# Mutations in a nanobody against a bacterial retroviral-like aspartic protease

Target, the retroviral-like aspartic protease: MSIIRIPLRFTGSKGEKIVYALFDSGATYSCLSTETANEIETPVKLYEPLRIATASESHCVVVEEAMRADFYHDDIRLSDEFMVVPGLSEEAIIGINTLQKWRIKLDFEHDKVIVNPKVAEYILKDLKEPRNKGQRKVE

Starting nanobody (both chains numbered sequentially): EVQLVESGGGLVQPGRSLTLSCAASGFTFRGRLMGWYRQAPGKQRELVAAIQDKLITYADSVKGRFTISRDNAKNSIYLQMNSLRPEDTALYYCAAYGAEGGPNYWGQGTQVTVSS

The predicted pose of the binder on its target:
């Protein structure tokens, strides 16, 4: 059985940290442990807490905070929202929502995480708006 | 042609120290995330320490005993291992992240055996 955990540079408003991240397509949300999250950013309180069932099934974890962070694969800057999870056994989990957002592929046979560097370029190229709105009509 | 060559392993008694070295070539070394991993017989490979510029992380099992460092002029990383224990016995690998278009590269490993 291949498990993909790799150290990645994470950055936020408090600074940067190398975080040992588990890539898990079976997890919906990307997560950071409370300890790791607070080294990188000041988490933001969720309007409504999120309840996540654990693998042990007798408990739910209540998530009250989230944060945005950048993380880097090679020189490629990626980003997402991370749920701040008390008692998380991993430093970070990269879940399916993040994998799909950035079209990240997992190669379990070779323990590799594959990111196409062009995904960020396509996002920027779609942002075009003429600056005609806001002019006042006169006369 | 990324190459990572580890050295410095050996047989040592518990409580003693070793320094591992990894010489790297075939990629731009400065700023590259580098790491040491280890694999004991019958176990999965695990991260020991990683370094990128001034940023360093350690596995909990080695904090306070092991120190990772890098020398950009020599394209090398090092692992100073103090207060060695029998459970540190493993094949130790150097790794480079994102080299040559993204895949991790691994050295062939250097054996560390801690035994009386």
């Amino acid at each position: 059985m291949s498990i993909i955990r790799i150290p990645l540079r994470f950055t936020g408003s408090k600074g940067e940290k190398i975080v040992y991240a588990l890539f898990d397509s079976g997890a919906t949300y990307s997560c950071l442990s409370t300890e790791t999250a607070n080294e990188i950013e000041t988490p933001v309180k969720l309007y409504e807490p999120l309840r996540i069932a654990t693998a042990s099934e007798s408990h739910c974890v209540v998530v009250e905070e989230a944060m945005r962070a950048d993380f880097y694969h090679d020189d490629i800057r990626l980003s997402d929202e991370f749920m701040v999870v008390p008692g998380l056994s991993e430093e970070a989990i990269i879940g399916i929502n993040t994998l799909q957002k950035w079209r990240i592929k997992l190669d379990f046979e070779h323990d590799k995480v594959i990111v196409n560097p062009k995904v960020a370029e396509y996002i920027l190229k779609d942002l075009k708006e003429p600056r005609n709105k806001g002019q006042r009509k006169v006369e | 042609e990324v190459q990572l060559v580890e050295s410095g392993g050996g047989l040592v008694q518990p409580g003693r120290s070793l320094t591992l070295s990894c010489a790297a070539s075939g990629f731009t070394f400065r700023g590259r995330l580098m790491g040491w991993y280890r694999q004991a017989p019958g176990k999965q490979r695990e991260l020991v320490a990683a370094i990128q510029d001034k940023l360093i992380t350690y596995a909990d099992s080695v904090k306070g005993r092991f120190t990772i460092s890098r020398d950009n002029a020599k394209n090398s990383i090092y692992l100073q291992m103090n207060s060695l224990r029998p459970e540190d016995t493993a094949l130790y690998y150097c790794a480079a992240y994102g080299a040559e278009g993204g895949p991790n590269y691994w050295g062939q490993g250097t054996q560390v055996t801690v035994s009386s």

Every complex described here was modeled, and every binding outcome was a prediction rather than a measurement.

## Design 1: Tyr97Phe

With Tyr97Phe, in CDR3, the nanobody was predicted to bind more tightly than the starting design. Both rings rested against the target's Ile6 and Pro7, so the mutation removed a hydroxyl while preserving the packing. Elsewhere, the binder's Tyr37 gained a hydrogen bond to the backbone of target Arg5. A purely hydrocarbon ring probably suited this nonpolar patch better, and Phe97 was carried forward.

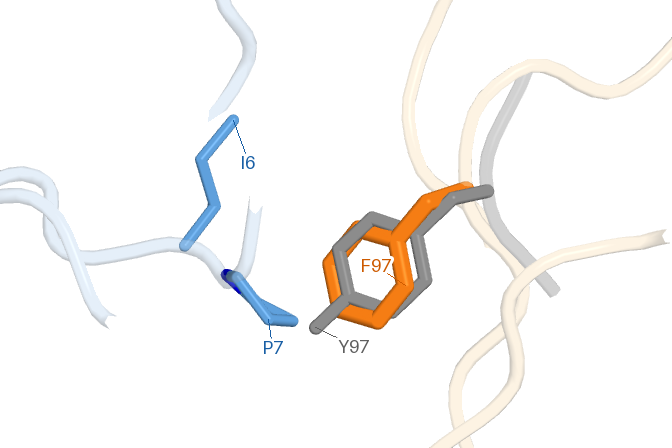
Tyr97Phe beside target Ile6 and Pro7, with the old side chain in gray, the new one in orange and target residues in blue. In every panel, a dashed line is a polar contact in that particular model; some don't hold up in repeat predictions, and the text doesn't count them.

## Design 2: Asn104Asp

The CDR3 mutation Asn104Asp gave a design predicted to bind more weakly than the best design so far. Asn104 had hydrogen-bonded to the backbone of target Asp111, whereas aspartate only grazed target Lys112. The binder's Leu33 also lost contact with target Leu8, and its Tyr37 with target Arg5 and Tyr20. Aspartate lacks the amide's hydrogen-bond donor and brings a negative charge toward an acidic residue, either of which may have mattered. Asn104 stayed.

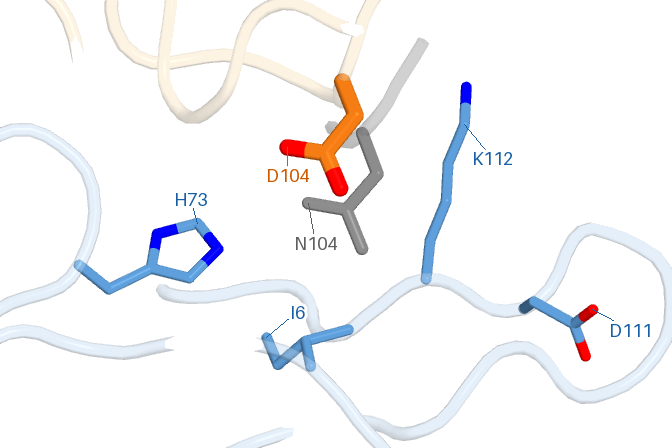
Asn104Asp with target Ile6, His73, Asp111 and Lys112.

## Design 3: Arg32Lys

Tighter binding was predicted for Arg32Lys, in CDR1. Arginine had formed a salt bridge with Asp74 in a target loop, and lysine kept that bridge while also packing against the aspartate. Farther away, the binder's Asn104 gained contact with target Lys112 and a hydrogen bond to the backbone of Val113, while binder Trp106 settled against target Asp111. The benefit may therefore have been spread across the interface. This became the best design so far.

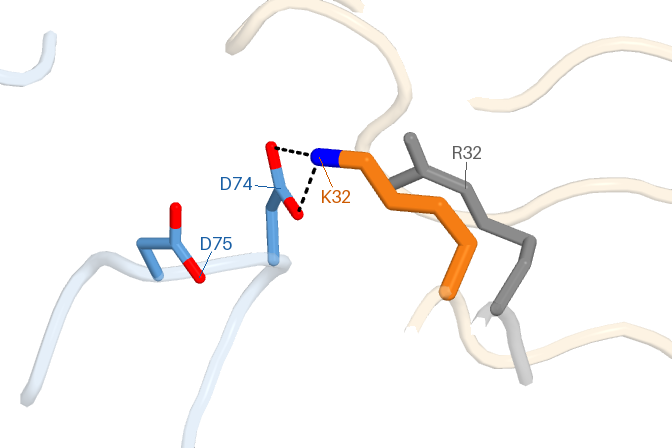
Arg32Lys near target Asp74 and Asp75.

## Design 4: Lys32Arg, Thr57Tyr and Pro103Ser

Combining Lys32Arg in CDR1, Thr57Tyr in CDR2 and Pro103Ser in CDR3 produced a nanobody predicted to bind more tightly than Design 3. Thr57 had lain against target Ile18 alone. The larger tyrosine also reached Tyr20 and Glu91, and hydrogen-bonded to the glutamate. The restored Arg32 kept the salt bridge to target Asp74 without lysine's packing, and Ser103 leaned on target Lys112 as proline had.

Elsewhere, binder Gly102 gained a backbone hydrogen bond with target His73, while binder Tyr37 lost contact with target Pro7. Tyrosine's wider reach was a plausible source of the gain, but the mutations were not separated. All three were carried forward.

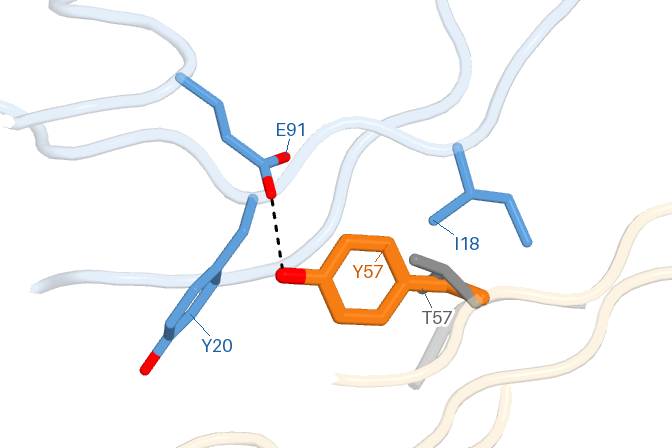
Thr57Tyr with target Ile18, Tyr20 and Glu91.

## Design 5: Gln52Arg

Gln52Arg, in CDR2, left predicted binding about the same as in the best design so far. Glutamine had only brushed the target's Arg9 and Ile18. Arginine packed against Arg9, but in doing so brought positive charges together. The added contact and the repulsion may have cancelled, and Gln52 was retained.

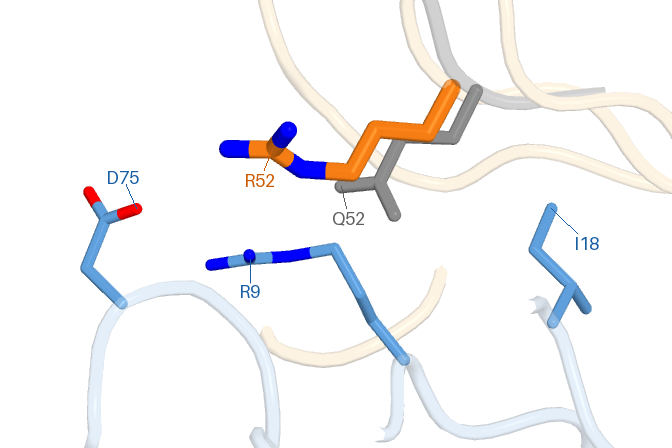
Gln52Arg with target Arg9, Ile18 and Asp75.

## Design 6: Ala50Ser, Tyr57Arg and Gly101Asp

A design carrying Ala50Ser and Tyr57Arg in CDR2 and Gly101Asp in CDR3 was predicted to bind far more weakly. Ala50 had contacted target Pro7 and Ile18, and the more polar serine kept only Pro7. Arg57 still lay on target Ile18 and Tyr20 and formed a salt bridge with Glu91, but it sat near the positive Lys17. Position 101 exchanged a glancing contact with target Asp74 for one with Lys112.

Charge repulsion and poorer nonpolar packing could have outweighed the new salt bridge, although no single mutation could be blamed. None was kept.

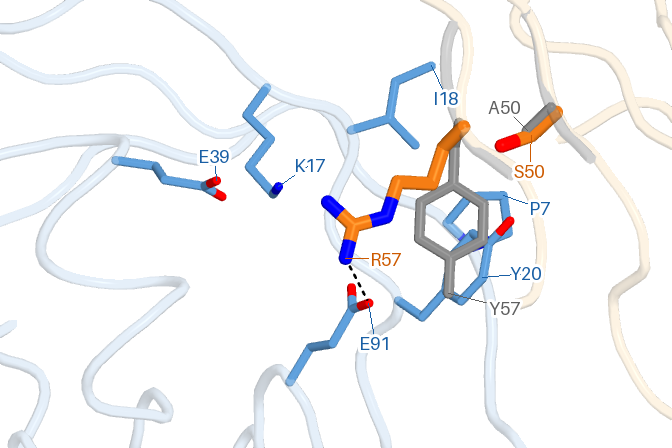
Tyr57Arg and Ala50Ser with target Pro7, Lys17, Ile18, Tyr20, Glu39 and Glu91.

## Design 7: Gly102Lys

After Gly102Lys, in CDR3, the nanobody was predicted to bind about as tightly as before. Glycine had made backbone hydrogen bonds with target His73 and Asp74. Lysine instead formed salt bridges with the target's Asp74 and Asp75, rested on Ile76 and Pro117, and made a backbone-to-backbone hydrogen bond with Val115. Binder Ser103 also gained contact with target Ile114.

The richer contacts did not explain the unchanged outcome, though the cost of stripping water from charged groups might have offset them. Gly102 remained.

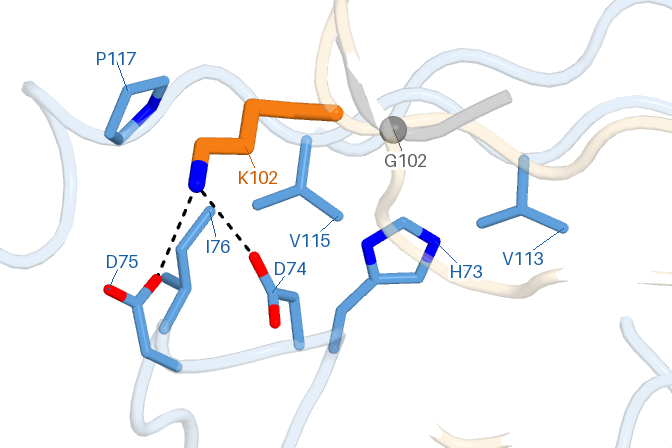
Gly102Lys among target His73, Asp74, Asp75, Ile76, Val113, Val115 and Pro117.

## Design 8: Tyr57Asp

Predicted binding weakened with Tyr57Asp, in CDR2. Aspartate kept contact with target Ile18 and formed a salt bridge with Lys17, but it gave up tyrosine's packing on Tyr20 and Glu91 and its hydrogen bond to the latter. It also placed a negative charge near Glu91.

This mirrored Arg57 in Design 6: between the target's Lys17 and Glu91, either charge found both a partner and a repelling neighbor. A large neutral side chain seemed the better match, and Tyr57 stayed.

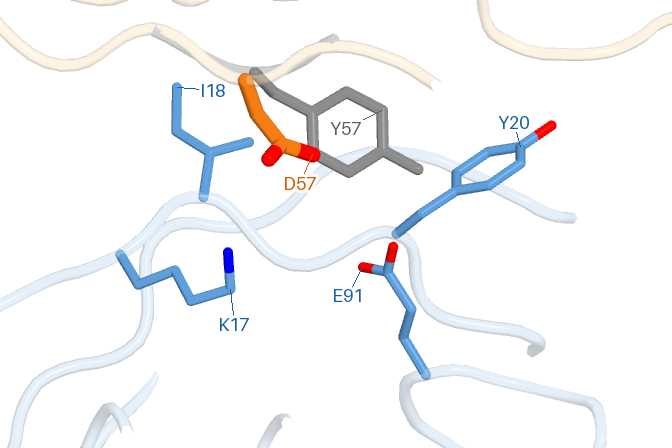
Tyr57Asp with target Lys17, Ile18, Tyr20 and Glu91.

## Design 9: Arg32Trp, Leu33Phe and Gly101Lys

Arg32Trp and Leu33Phe in CDR1, together with Gly101Lys in CDR3, led to much weaker predicted binding. Tryptophan lost arginine's salt bridge to target Asp74 and found no lasting contact in its place. Phe33 kept leucine's contacts with target Pro7 and Leu8 and added Ile18. Lys101 made a backbone hydrogen bond with Asp74, which glycine had only skimmed.

The missing salt bridge was the most visible loss, but the other mutations may have contributed. The set was discarded.

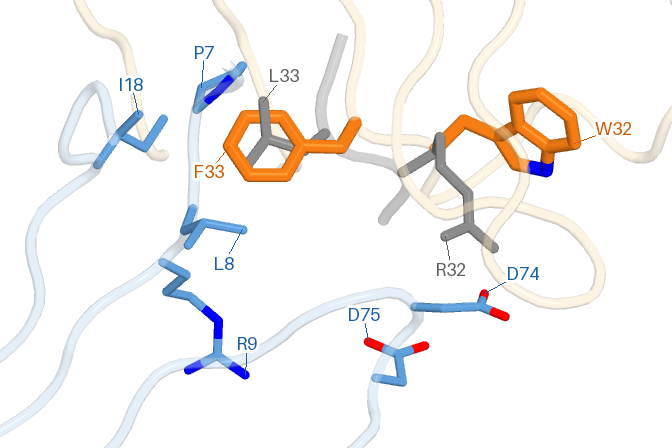
Leu33Phe and Arg32Trp with target Pro7, Leu8, Arg9, Ile18, Asp74 and Asp75.

## Design 10: Leu33Asp

With the single CDR1 mutation Leu33Asp, the nanobody was predicted to bind far more weakly. Leucine had covered Pro7 and Leu8 on a target strand, whereas aspartate held no stable contact. New packing between binder Gln52 and target Ile18 did not compensate. A short, charged side chain prefers water to a nonpolar surface, which likely accounted for the large loss. Leu33 was kept.

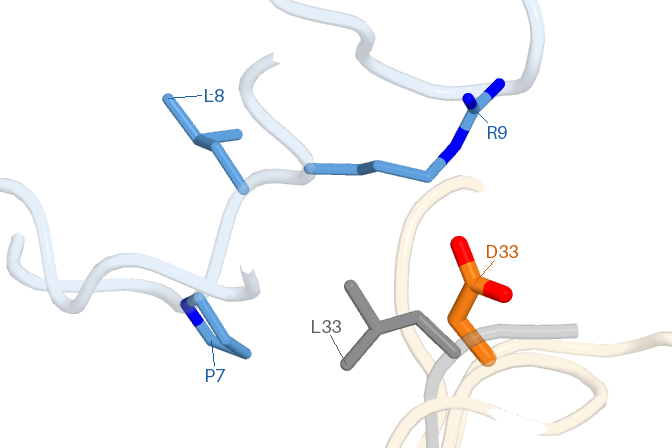
Leu33Asp beside target Pro7, Leu8 and Arg9.

## Design 11: Gly102Tyr

Gly102Tyr, in CDR3, made little difference to predicted binding. Glycine's backbone hydrogen bonds gave way to light contact with the target's His73, Asp74, Val113 and Ile114. Together with Design 7, this suggested that those bonds were dispensable and that the loop could accommodate a large side chain. The mutation was not adopted.

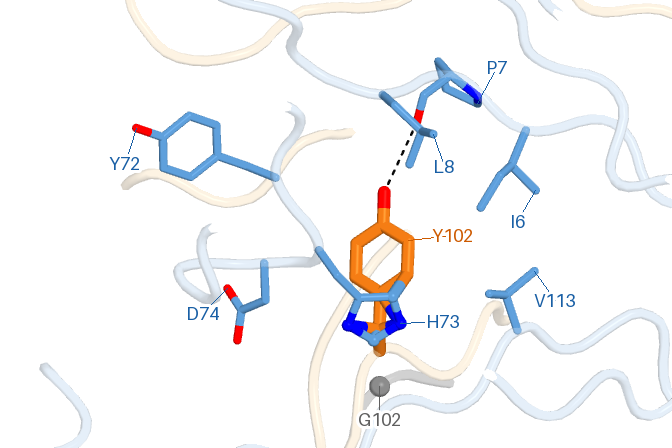
Gly102Tyr with target Ile6, Pro7, Leu8, Tyr72, His73, Asp74 and Val113.

## Design 12: Ile51Pro, Gly98Ile and Gly102Pro

The design with Ile51Pro in CDR2 and Gly98Ile and Gly102Pro in CDR3 was predicted to bind about as well as the best design so far. Position 51 stayed at the fringe of target Ile18. Gly98 had grazed target His73 and Asp74, and isoleucine instead made a backbone hydrogen bond with Lys112. Pro102 lost glycine's bonds to His73 and Asp74 and merely brushed Lys112.

Meanwhile, binder Ala99 took up packing on His73 and Asp74, with a backbone hydrogen bond to the latter. Binder Leu33 and Tyr57 lost packing on target Leu8 and Glu91, respectively. CDR3 appeared to have rearranged with gains and losses in balance, and none of the mutations was retained.

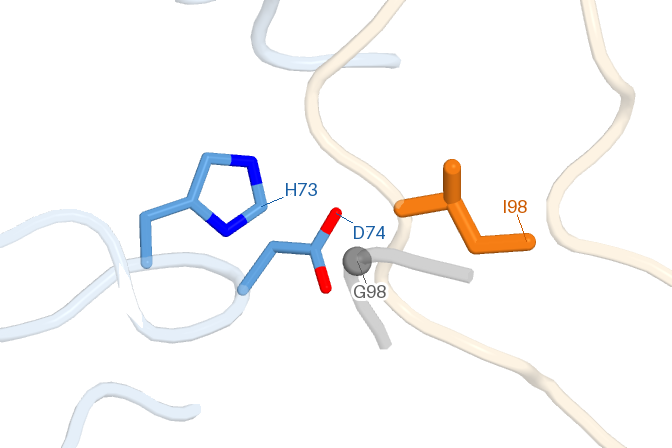
Gly98Ile near target His73 and Asp74.

## Design 13: Phe97Ile

Phe97Ile, in CDR3, yielded a nanobody predicted to bind more weakly. Phenylalanine had spanned target Ile6 and Pro7, but isoleucine reached only Pro7. Binder Leu33 shifted from target Leu8 to Ile18, and hydrogen bonds were lost between binder Tyr37 and target Arg5 and between binder Leu47 and target Tyr20. The ring may have helped seat the surrounding interface, and Phe97 remained.

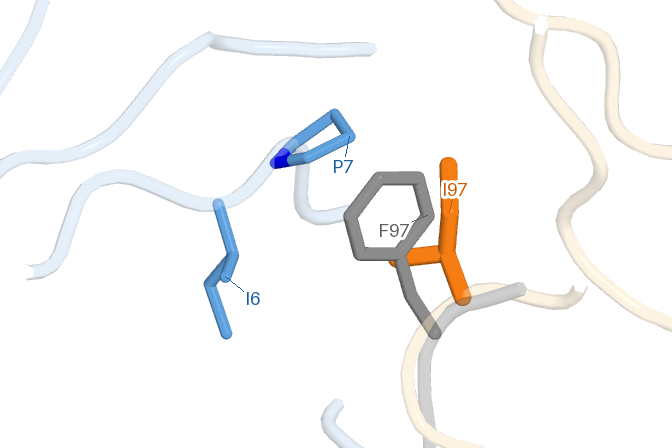
Phe97Ile beside target Ile6 and Pro7.

## Design 14: Leu55Tyr, Tyr57Asn and Phe97Ile

When Leu55Tyr and Tyr57Asn in CDR2 accompanied Phe97Ile in CDR3, the nanobody was predicted to bind far more weakly than the best design so far. Leu55 had rested on target Arg9, Glu16 and Ile18, Tyr57 on Ile18, Tyr20 and Glu91, and Phe97 on Ile6 and Pro7. The variant could not be placed reliably on the target, so its new contacts were unknown. Because Phe97Ile alone had cost less, one or both CDR2 mutations probably added to the loss. None was carried forward.

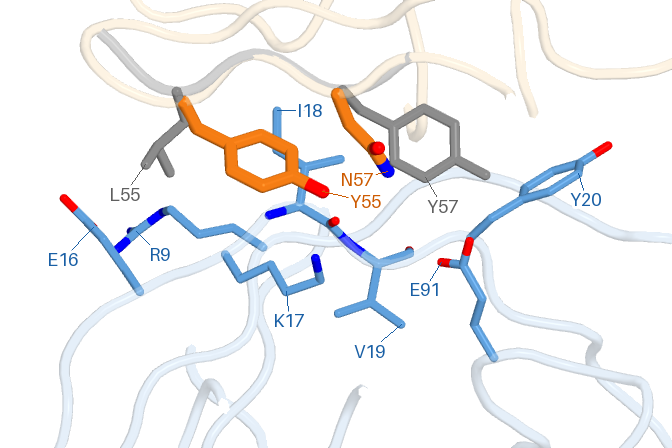
Leu55Tyr and Tyr57Asn, laid onto the earlier design's pose, with target Arg9, Glu16, Lys17, Ile18, Val19, Tyr20 and Glu91.

## Design 15: Phe97Leu

Much weaker binding was predicted for Phe97Leu, in CDR3. Like isoleucine, leucine kept the contact with target Pro7 and lost the one with Ile6. Hydrophobicity alone thus seemed insufficient without the reach of an aromatic ring. These contacts did not explain why leucine fared worse than isoleucine. Phe97 was retained.

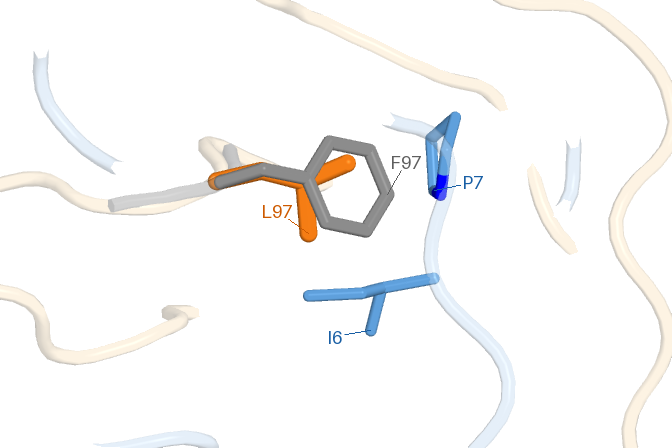
Phe97Leu beside target Ile6 and Pro7.

## Design 16: Gly102Arg

With Gly102Arg, in CDR3, predicted binding was essentially unchanged. Arginine behaved as lysine had, trading glycine's backbone bonds for salt bridges with target Asp74 and Asp75, packing on Ile76 and Pro117, and a main-chain hydrogen bond with Val115. Charge pairing from this position again brought no evident advantage, and Gly102 stayed.

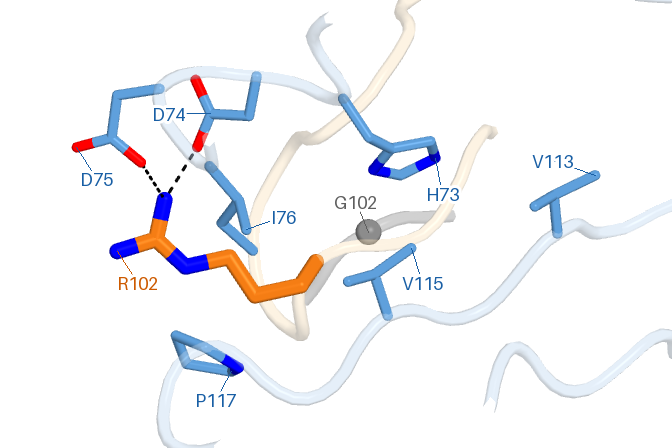
Gly102Arg among target His73, Asp74, Asp75, Ile76, Val113, Val115 and Pro117.

## What this target wants from a binder

Design 4 was the best overall. It differed from the starting nanobody by Thr57Tyr, Tyr97Phe and Pro103Ser, and was predicted to bind far more tightly.

Its sequence: EVQLVESGGGLVQPGRSLTLSCAASGFTFRGRLMGWYRQAPGKQRELVAAIQDKLIYYADSVKGRFTISRDNAKNSIYLQMNSLRPEDTALYYCAAFGAEGGSNYWGQGTQVTVSS

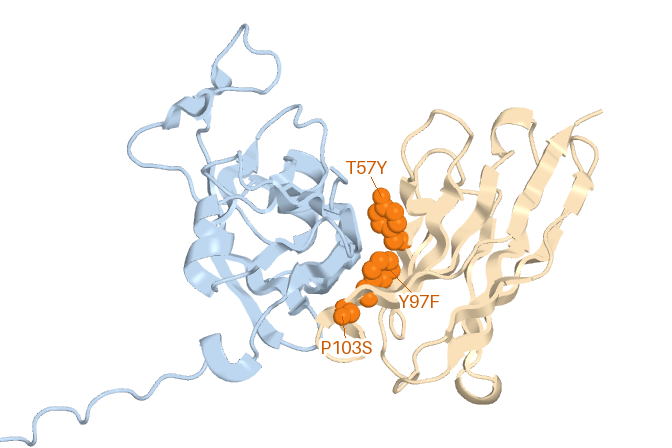
The whole final complex, with the target in pale blue, the binder in pale orange and the side chains that differ from the start as orange spheres.

The predictions favored nonpolar coverage of the target's strands in this confidently modeled interface. Binder Phe97 covered target Ile6 and Pro7, Leu33 covered Pro7 and Leu8, and Leu47, Ala50 and Leu55 extended the packing toward Ile18 and Tyr20. At binder position 57 they favored a neutral tyrosine, able both to pack and to hydrogen-bond with target Glu91.

Around that core, they favored lysine or arginine at binder position 32 facing target Asp74, with lysine ahead in the only isolated comparison, and asparagine at 104 for the backbone of target Asp111. The binder's framework also took part, through Tyr37 at target Arg5 and through Arg45 and Trp106 at Asp111.

The predictions disfavored aspartate at binder positions 33, 57 and 104, and leucine or isoleucine at 97. Arginine at 57 and tryptophan at 32 were also suspect, though seen only in combinations. Added positive charge at 52 or 102 created contacts without tightening predicted binding.